# Binding a Clostridium DUF2922 protein with an antibody Fv

The target is a DUF2922 domain-containing protein from Clostridium: MIERTARMAFKDVAGKKTNLTIKDVKQDVLDADISALMNSVITNKLLQTESGDLIEMLEAHVITKETKKVDL

The starting Fv, numbered sequentially along its heavy (H:) and light (L:) chains: VH: EVQLVQSGAEVKKPGESLKISCKGSGYDFSRYMMGWVRQMPGKGLEWMGDIVEYFSLITYSEKFKVQVTISADKSISTAYLQWSSLKASDTAMYYCARHNNSFGNFILLGFAYWGQGTLVTVSS VL: DIVMTQTPLSLSVTPGQPASISCRSSQSLLYSDGYTPVHWYLQKPGQSPQLLIYKVSNRASGVPDRFSGSGSGTDFTLKISRVEAEDVGVYYCSQRRDFTTTFGQGTKVEIK

Computed backbone of the complex, before any changes:
Amino acid sequence: MIERTARMAFKDVAGKKTNLTIKDVKQDVLDADISALMNSVITNKLLQTESGDLIEMLEAHVITKETKKVDL
Amino acid sequence: EVQLVQSGAEVKKPGESLKISCKGSGYDFSRYMMGWVRQMPGKGLEWMGDIVEYFSLITYSEKFKVQVTISADKSISTAYLQWSSLKASDTAMYYCARHNNSFGNFILLGFAYWGQGTLVTVSS
Amino acid sequence: DIVMTQTPLSLSVTPGQPASISCRSSQSLLYSDGYTPVHWYLQKPGQSPQLLIYKVSNRASGVPDRFSGSGSGTDFTLKISRVEAEDVGVYYCSQRRDFTTTFGQGTKVEIK
Repeated sequence: MIERTARMAFKDVAGKKTNLTIKDVKQDVLDADISALMNSVITNKLLQTESGDLIEMLEAHVITKETKKVDL
Repeated sequence: EVQLVQSGAEVKKPGESLKISCKGSGYDFSRYMMGWVRQMPGKGLEWMGDIVEYFSLITYSEKFKVQVTISADKSISTAYLQWSSLKASDTAMYYCARHNNSFGNFILLGFAYWGQGTLVTVSS
Repeated sequence: DIVMTQTPLSLSVTPGQPASISCRSSQSLLYSDGYTPVHWYLQKPGQSPQLLIYKVSNRASGVPDRFSGSGSGTDFTLKISRVEAEDVGVYYCSQRRDFTTTFGQGTKVEIK
């Protein structure tokens, strides 16, 4: 089973880091589309921390995990 | 013209499965956030969750996240709301609704387009 | 979860008179750049909801200018300067923070 996860890191007004994680990301998602999503999260206040608003995109990764069940 | 057309009314028994649909036309289906909203008889609006098909981004209300599954089929521009086992308390009108601007724009403007609703009746 | 509390829950208005509906959030919705994700919807009898006001004070397309919205922080108001028969229905405020939407309970507006 292949699991593809996007993890996007942000910084808030107090310098605290937080992540947005999306499961089941399509194989052909473009870097530009992830950047646009992160910008939308900041601009539309879709996610925030206890300290307040998100103000900066820090980094993003697409993580692919393959899990095989071994028959015993 | 943007249109959201939902599947027809359903009469079901407790324990049965159900999948209702919302077909979006007149826009790029995969790039817009589409939500599901429940309205119990005589009650107010309750947001159930959203989907942005392009990112496989699905967000659920905590109340509904273990009760329903939200999905979409890009090839036919259709979003779905699904129950594995209906309860009598699932009797309600269910709306799909789309945000005004495409995802990736700077501003999401709330649900600007609404489907006609799907009445689901669950009774013994 | 952010709770949106509307008052009154029911309002009976003489045609041509003003109406005012209040919506209060359980947490501040004022952000550092002034953005506030508060929207208003009208559901006319037998119809689907429709977007009326977005981002506190902006009228959606086709909405008459007798509708206005205002507020900041936790307190938001929808005003109808002169109520007409076509304005009857249930008005809902909403917020959208943290990828979630919550609606107020609704305010039923009737003509007396």

All structures and outcomes here are computed predictions, with no experimental confirmation.

## The charged and polar contacts

Q: Round 1 makes H:Y54E + H:F106T. H:Y54 packs against and hydrogen-bonds to target D33 (target residues carry no prefix). H:F106 rests on N39 and T43, its backbone bonding to N44. Would you kindly tell me whether this variant binds more tightly or more loosely than the start?

A: More loosely, the prediction says, and no reliable pose emerges. A glutamate near D33 could be repelled, but the two edits cannot be judged separately.

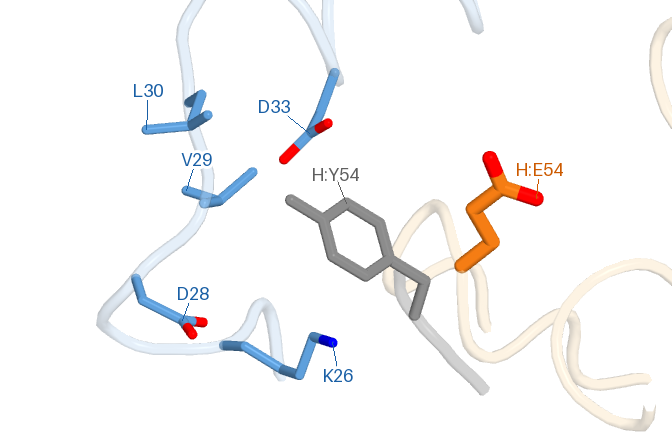
H:Y54E near K26, V29 and D33, with the old side chain gray, the new one orange and target residues blue. Here and below, any dashes link polar atoms that lie close in one sampled model; only those that persist from model to model count as bonds in the text.

Q: Round 2 tries L:Y31R + L:D33S. L:Y31 lies against K45, Q48 and D53, while L:D33 forms a salt bridge with K45 but sits near the like-charged D53. How does the pair look for binding?

A: Poor; predicted binding deteriorates. The pose is uncertain, though removing an acid and adding a positive charge beside K45 plausibly suits that lysine badly.

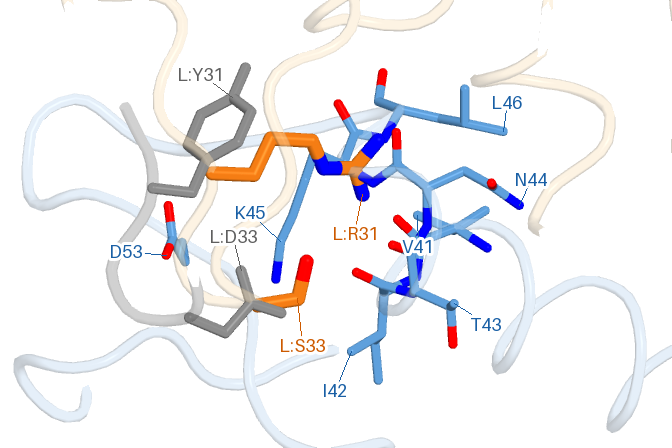
L:Y31R + L:D33S laid onto the earlier pose, near N44, K45 and D53.

Q: Round 3 shortens the acid that forms a salt bridge with K26. Does H:E53D improve binding, or is it a liability?

A: Neither; it is predicted to be about neutral, so H:E53 stays. Aspartate keeps the bridge and adds a backbone hydrogen bond to K26, suggesting that either length can deliver the charge.

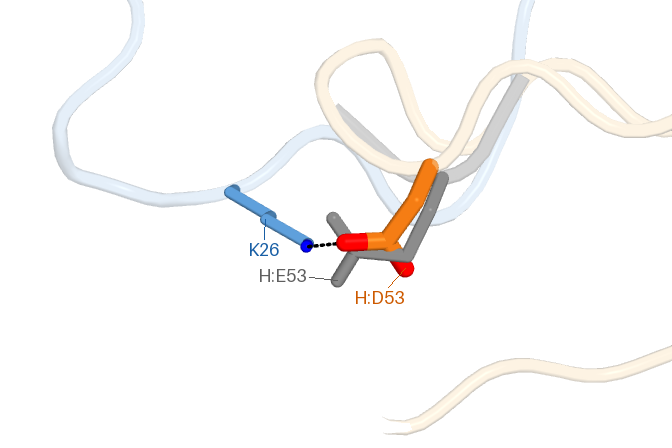
H:E53D beside target K26.

## The heavy chain around L37 and K26

Q: In round 4, H:F55 starts against D33 and L37, H:S56 bonds to the D24 backbone, H:F103 touches L37 and L46, and H:F106 meets N39, T43 and N44. What happens when the binder carries H:F55R + H:S56W + H:F103N + H:F106H?

A: Binding is expected to deteriorate. The variant cannot be placed confidently, but making three phenylalanines polar probably sacrifices nonpolar packing, notably around L37.

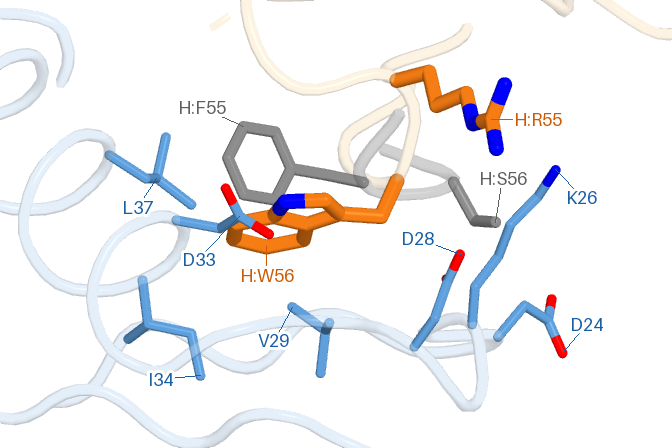
H:F55R + H:S56W among D24, V29, D33 and L37.

Q: Round 5 changes only the ring touching L37 and L46. Is H:F103L likely to strengthen binding?

A: Yes, predicted binding improves, and this becomes the running best. Leucine keeps L37 and gives up L46, while H:Y54 gains a hydrogen bond to the L30 backbone. A smaller side chain that is still hydrophobic may let the heavy chain settle better.

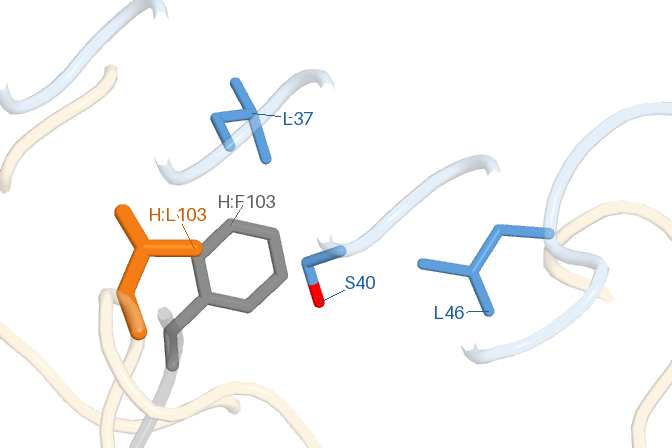
H:F103L with L37, S40 and L46.

Q: Round 6 neutralizes the salt-bridge partner of K26 through H:E53Q. Could you tell me whether it binds more tightly or more loosely than the running best?

A: More loosely in the model, unfortunately. Glutamine offers K26 only a hydrogen bond. H:L103 picks up S40, but H:Y54 loses its L30 bond and H:F55 its contact with V29. Since aspartate is tolerated, the negative charge seems to be what matters.

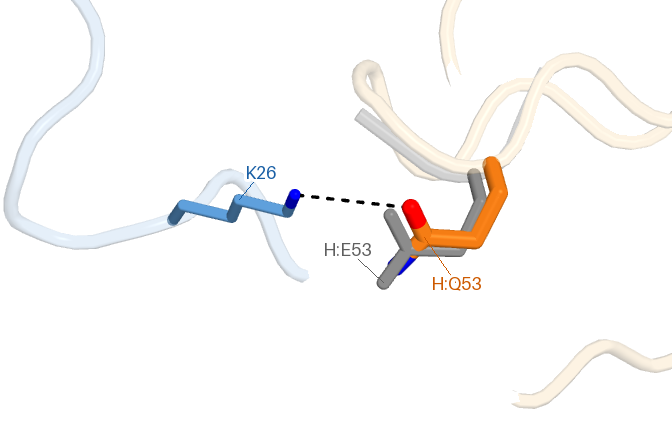
H:E53Q beside target K26.

## CDR-H3 and CDR-L3

Q: Round 7 brings H:L57R + H:I107A + L:Y35N + L:F99S. H:L57 contacts I22, H:I107 grazes T43 and N44, and L:Y35 leans on N44 and K45. L:F99 covers L20 and L46 and shares a backbone hydrogen bond with L46. How does this look for binding?

A: Very poor; predicted binding falls sharply, leaving no trustworthy pose. Stripping several packing groups at once is a likely cause, with no single edit identifiable as responsible.

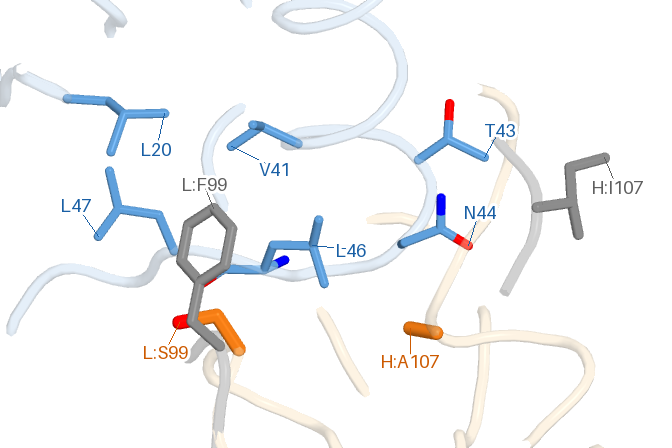
L:F99S + H:I107A laid onto the earlier pose, near L20, T43, N44 and L46.

Q: Before round 8, H:R31 forms a salt bridge with D33 and H:G104 just reaches A36. L:D98 bonds to the backbones of K45 and Q48 and rests against Q48, while L:F99 holds L20 and L46. Does H:R31Y + H:G104Y + L:D98S + L:F99P improve binding, or is it a liability?

A: It is predicted to be a major liability. The new contacts are unresolved, but tyrosine cannot keep the salt bridge, and proline lacks both an aromatic ring and a backbone NH. Either could contribute.

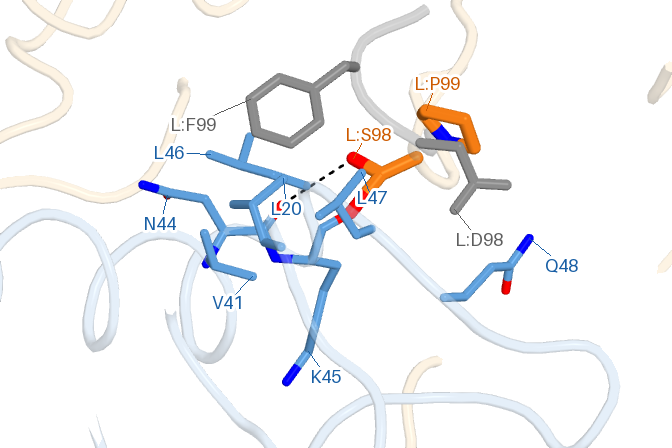
L:D98S + L:F99P near L20, K45, L46 and Q48.

Q: Round 9 revisits H:G104, at the edge of A36, and L:D98, against K45 and Q48. What happens with H:G104L + L:D98G?

A: Predicted binding improves greatly, and both edits join H:F103L in the running best. H:L104 nestles against A36 and L37, while L:G98 keeps the K45 backbone bond and releases Q48. Elsewhere, L:R96 gains a hydrogen bond to the N44 backbone and H:L108 leaves L46. Leucine may fill space along the helix while glycine relaxes its own loop, but the credit belongs to the pair.

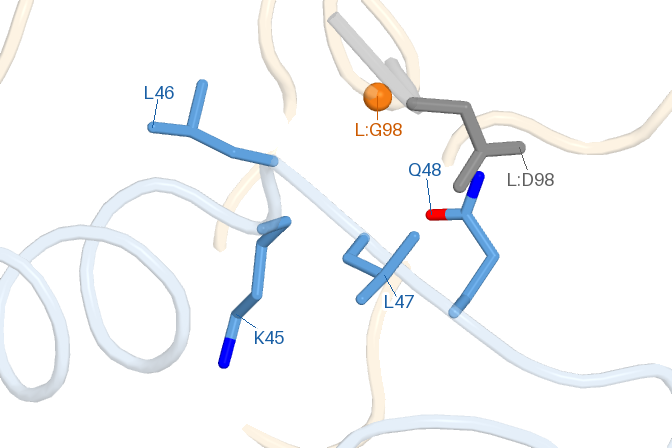
L:D98G alongside K45, L46 and Q48.

## CDR-H2 and CDR-L1

Q: Round 10 tests H:F55N + H:S56T + H:I107E + L:Y31N. H:F55 covers V29, D33 and L37, H:S56 bonds to the D24 backbone, and H:I107 sits on T43. L:Y31 touches K45 and D53 and hydrogen-bonds to Q48. Is this likely to strengthen binding?

A: No, it is expected to weaken binding severely. Without a dependable pose, lost hydrophobic packing at H:55 and H:107 is only a plausible explanation.

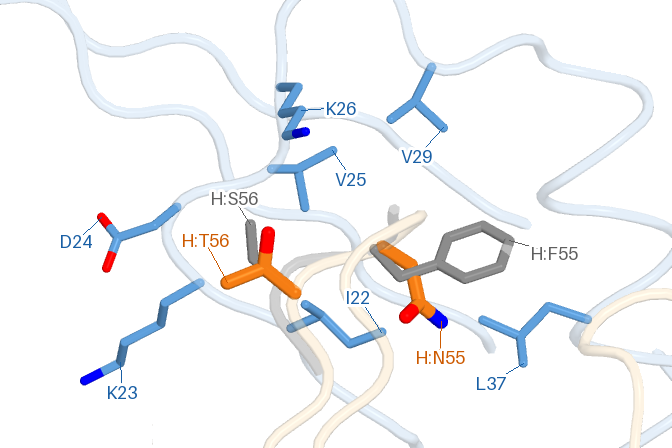
H:F55N + H:S56T laid onto the earlier pose, near D24, V29 and L37.

Q: Round 11 makes H:Y54R + L:Y31N. H:Y54 lies against V29 and D33, bonding to D33 and the L30 backbone, and L:Y31 meets K45, Q48 and D53. Would you say binding becomes tighter or looser?

A: Far looser, by prediction. H:R54 forms salt bridges with D28 and D33 and keeps V29, but bonds to the backbone of D28 instead of L30. H:R54's partner edit, L:N31, retains K45 and Q48 but not D53, and L:R97 gains a bond to Q48. The new salt bridges apparently cannot repay the loss of two tyrosines.

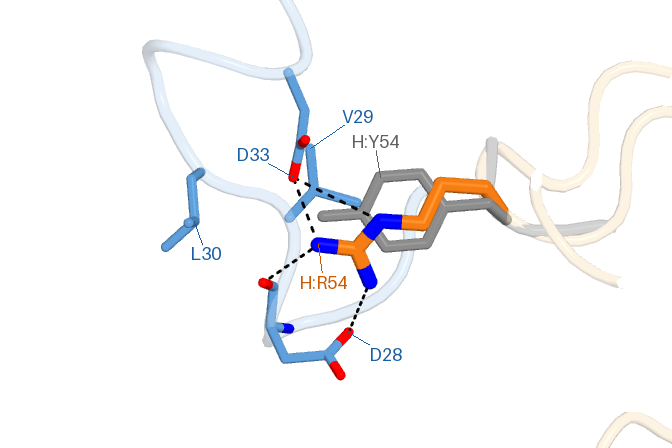
H:Y54R with D28, V29, L30 and D33.

## The loops facing N44, K45 and L37

Q: In round 12, H:L108 and L:R96 begin hydrogen-bonded to N44, L:D33 pairs with K45, and L:Y31 spans K45, Q48 and D53. How does H:L108N + L:Y31W + L:D33E + L:R96Q look for binding?

A: Very poor; modelled binding drops steeply. L:W31 holds only Q48, and the other three new residues make no lasting contact. H:F106 gains L46, but L:R97 leaves Q48 and L:G98 loses its K45 bond. The network around N44 and K45 seems to unravel, even though L:33 stays acidic.

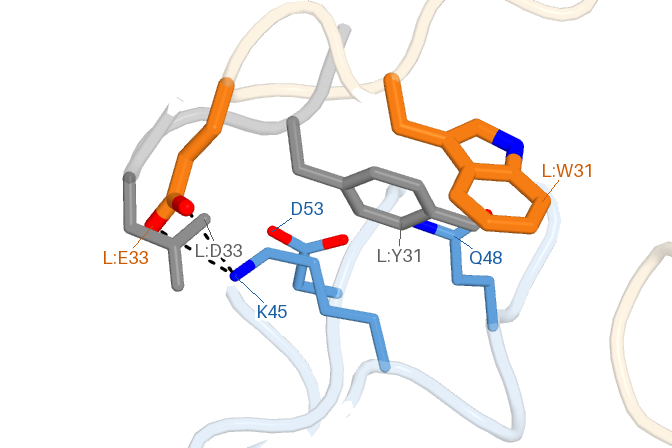
L:Y31W + L:D33E facing K45, Q48 and D53.

Q: Round 13 alters H:F55, which covers V29, D33 and L37, and H:L103, which touches L37 and S40 and bonds to S40 through its backbone. Does H:F55L + H:L103F help, or is it a liability?

A: It is a large predicted liability, with no settled pose. The edits swap a ring and a leucine around L37 and undo round 5, suggesting that shape at each position matters beyond overall hydrophobicity.

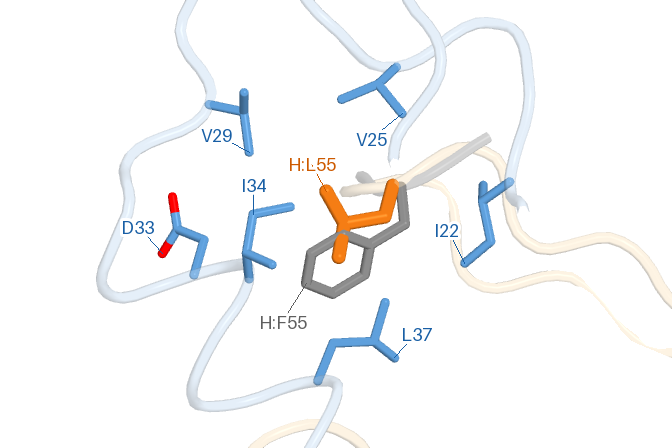
H:F55L near V29, D33, I34 and L37.

Q: Going into round 14, the backbones of H:F106 and H:L108 bond to N44, H:I107 rests on T43, and L:Y31 meets K45, Q48 and D53. What happens with H:F106P + H:I107K + H:L108V + L:Y31N?

A: Computed binding deteriorates badly. All three new heavy-chain residues merely brush N44, and L:R96 loses its bond there too. L:N31 touches K45 and D53 without bonding to Q48. Proline and branched valine may distort the loop that presents its backbone to N44.

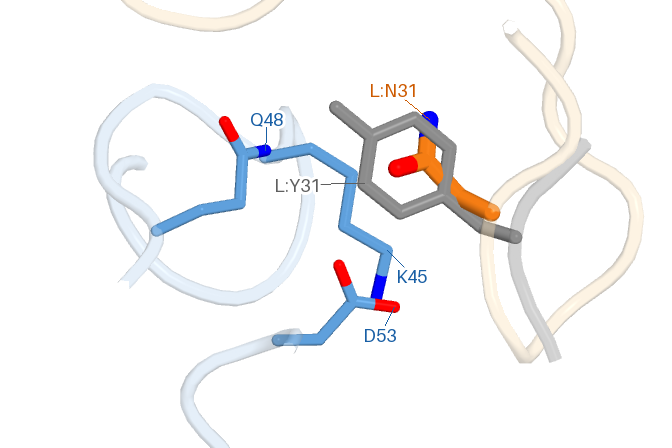
L:Y31N with K45, Q48 and D53.

Q: Round 15 combines H:S56N + H:F106G + L:Y31N + L:R97S. H:S56 bonds to the D24 backbone, H:F106 uses its own backbone to hold N44, L:Y31 spans K45, Q48 and D53, and L:R97 leans on Q48. Is this likely to strengthen binding?

A: Yes, predicted binding improves, and all four enter the running best. H:N56 and H:G106 preserve the old hydrogen bonds, L:N31 keeps K45 and Q48, and L:S97 has no stable contact. These contacts do not explain the gain. They do suggest that the rings at H:106 and L:31 are dispensable here, so the earlier losses involving L:Y31N may owe more to the accompanying edits.

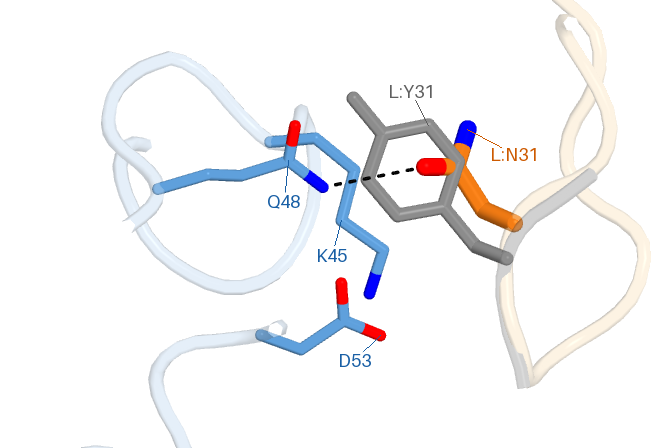
L:Y31N beside K45, Q48 and D53.

Q: Round 16 makes H:F55L alone, replacing a ring that now covers V29, D33, I34 and L37. Would you be so kind as to say whether it binds more tightly or more loosely?

A: More loosely, according to the prediction, so H:F55 stays. Leucine reaches only L37, and H:Y54 loses its L30 bond. The broad ring probably both spans this patch and steadies its neighbour.

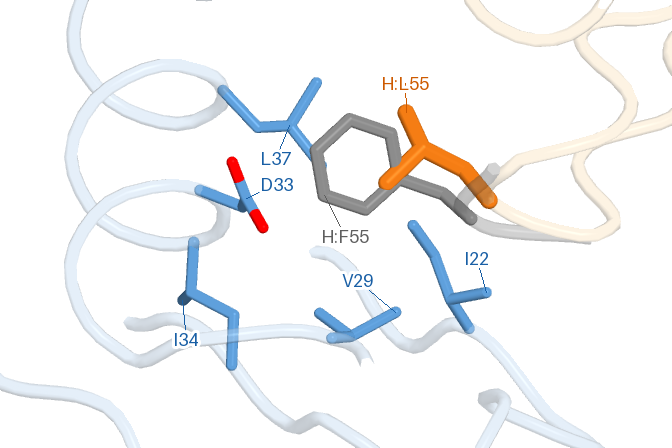
H:F55L among I22, V29, D33, I34 and L37.

## The whole interface

The best design carries H:S56N + H:F103L + H:G104L + H:F106G + L:Y31N + L:R97S + L:D98G. It is predicted to bind far better than the start, with a confidently modelled interface.

Its sequence: VH: EVQLVQSGAEVKKPGESLKISCKGSGYDFSRYMMGWVRQMPGKGLEWMGDIVEYFNLITYSEKFKVQVTISADKSISTAYLQWSSLKASDTAMYYCARHNNSLLNGILLGFAYWGQGTLVTVSS VL: DIVMTQTPLSLSVTPGQPASISCRSSQSLLNSDGYTPVHWYLQKPGQSPQLLIYKVSNRASGVPDRFSGSGSGTDFTLKISRVEAEDVGVYYCSQRSGFTTTFGQGTKVEIK

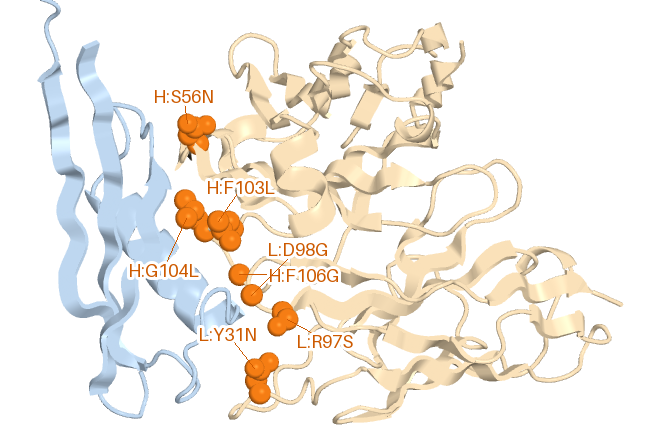
The final complex, with the target pale blue, the binder pale orange and side chains that differ from the start as orange spheres.

The predictions favor closely fitted hydrophobic cover from V29 to L37: phenylalanine at H:55, leucine at H:103, and leucine at H:104, the last tested only together with glycine at L:98. Beside them, tyrosine at H:54 supplies both packing and hydrogen bonds. K26 prefers an acid of either length at H:53. The best design also keeps salt bridges from H:R31 to D33 and from L:D33 to K45, with H:L57 against I22, H:I107 against T43 and L:F99 against L46.

Around N44, the predictions favor preserving the hydrogen bonds from L:R96 and the backbones of H:106 and H:108. Small side chains can serve at H:106, L:31, L:97 and L:98. The edits to avoid are neutralizing H:53, shrinking H:55 and restoring the ring at H:103. On the less direct evidence of combined edits, the predictions also disfavor charged replacements for H:Y54, polar residues at the hydrophobic contacts, and proline where the backbone bonds to the target.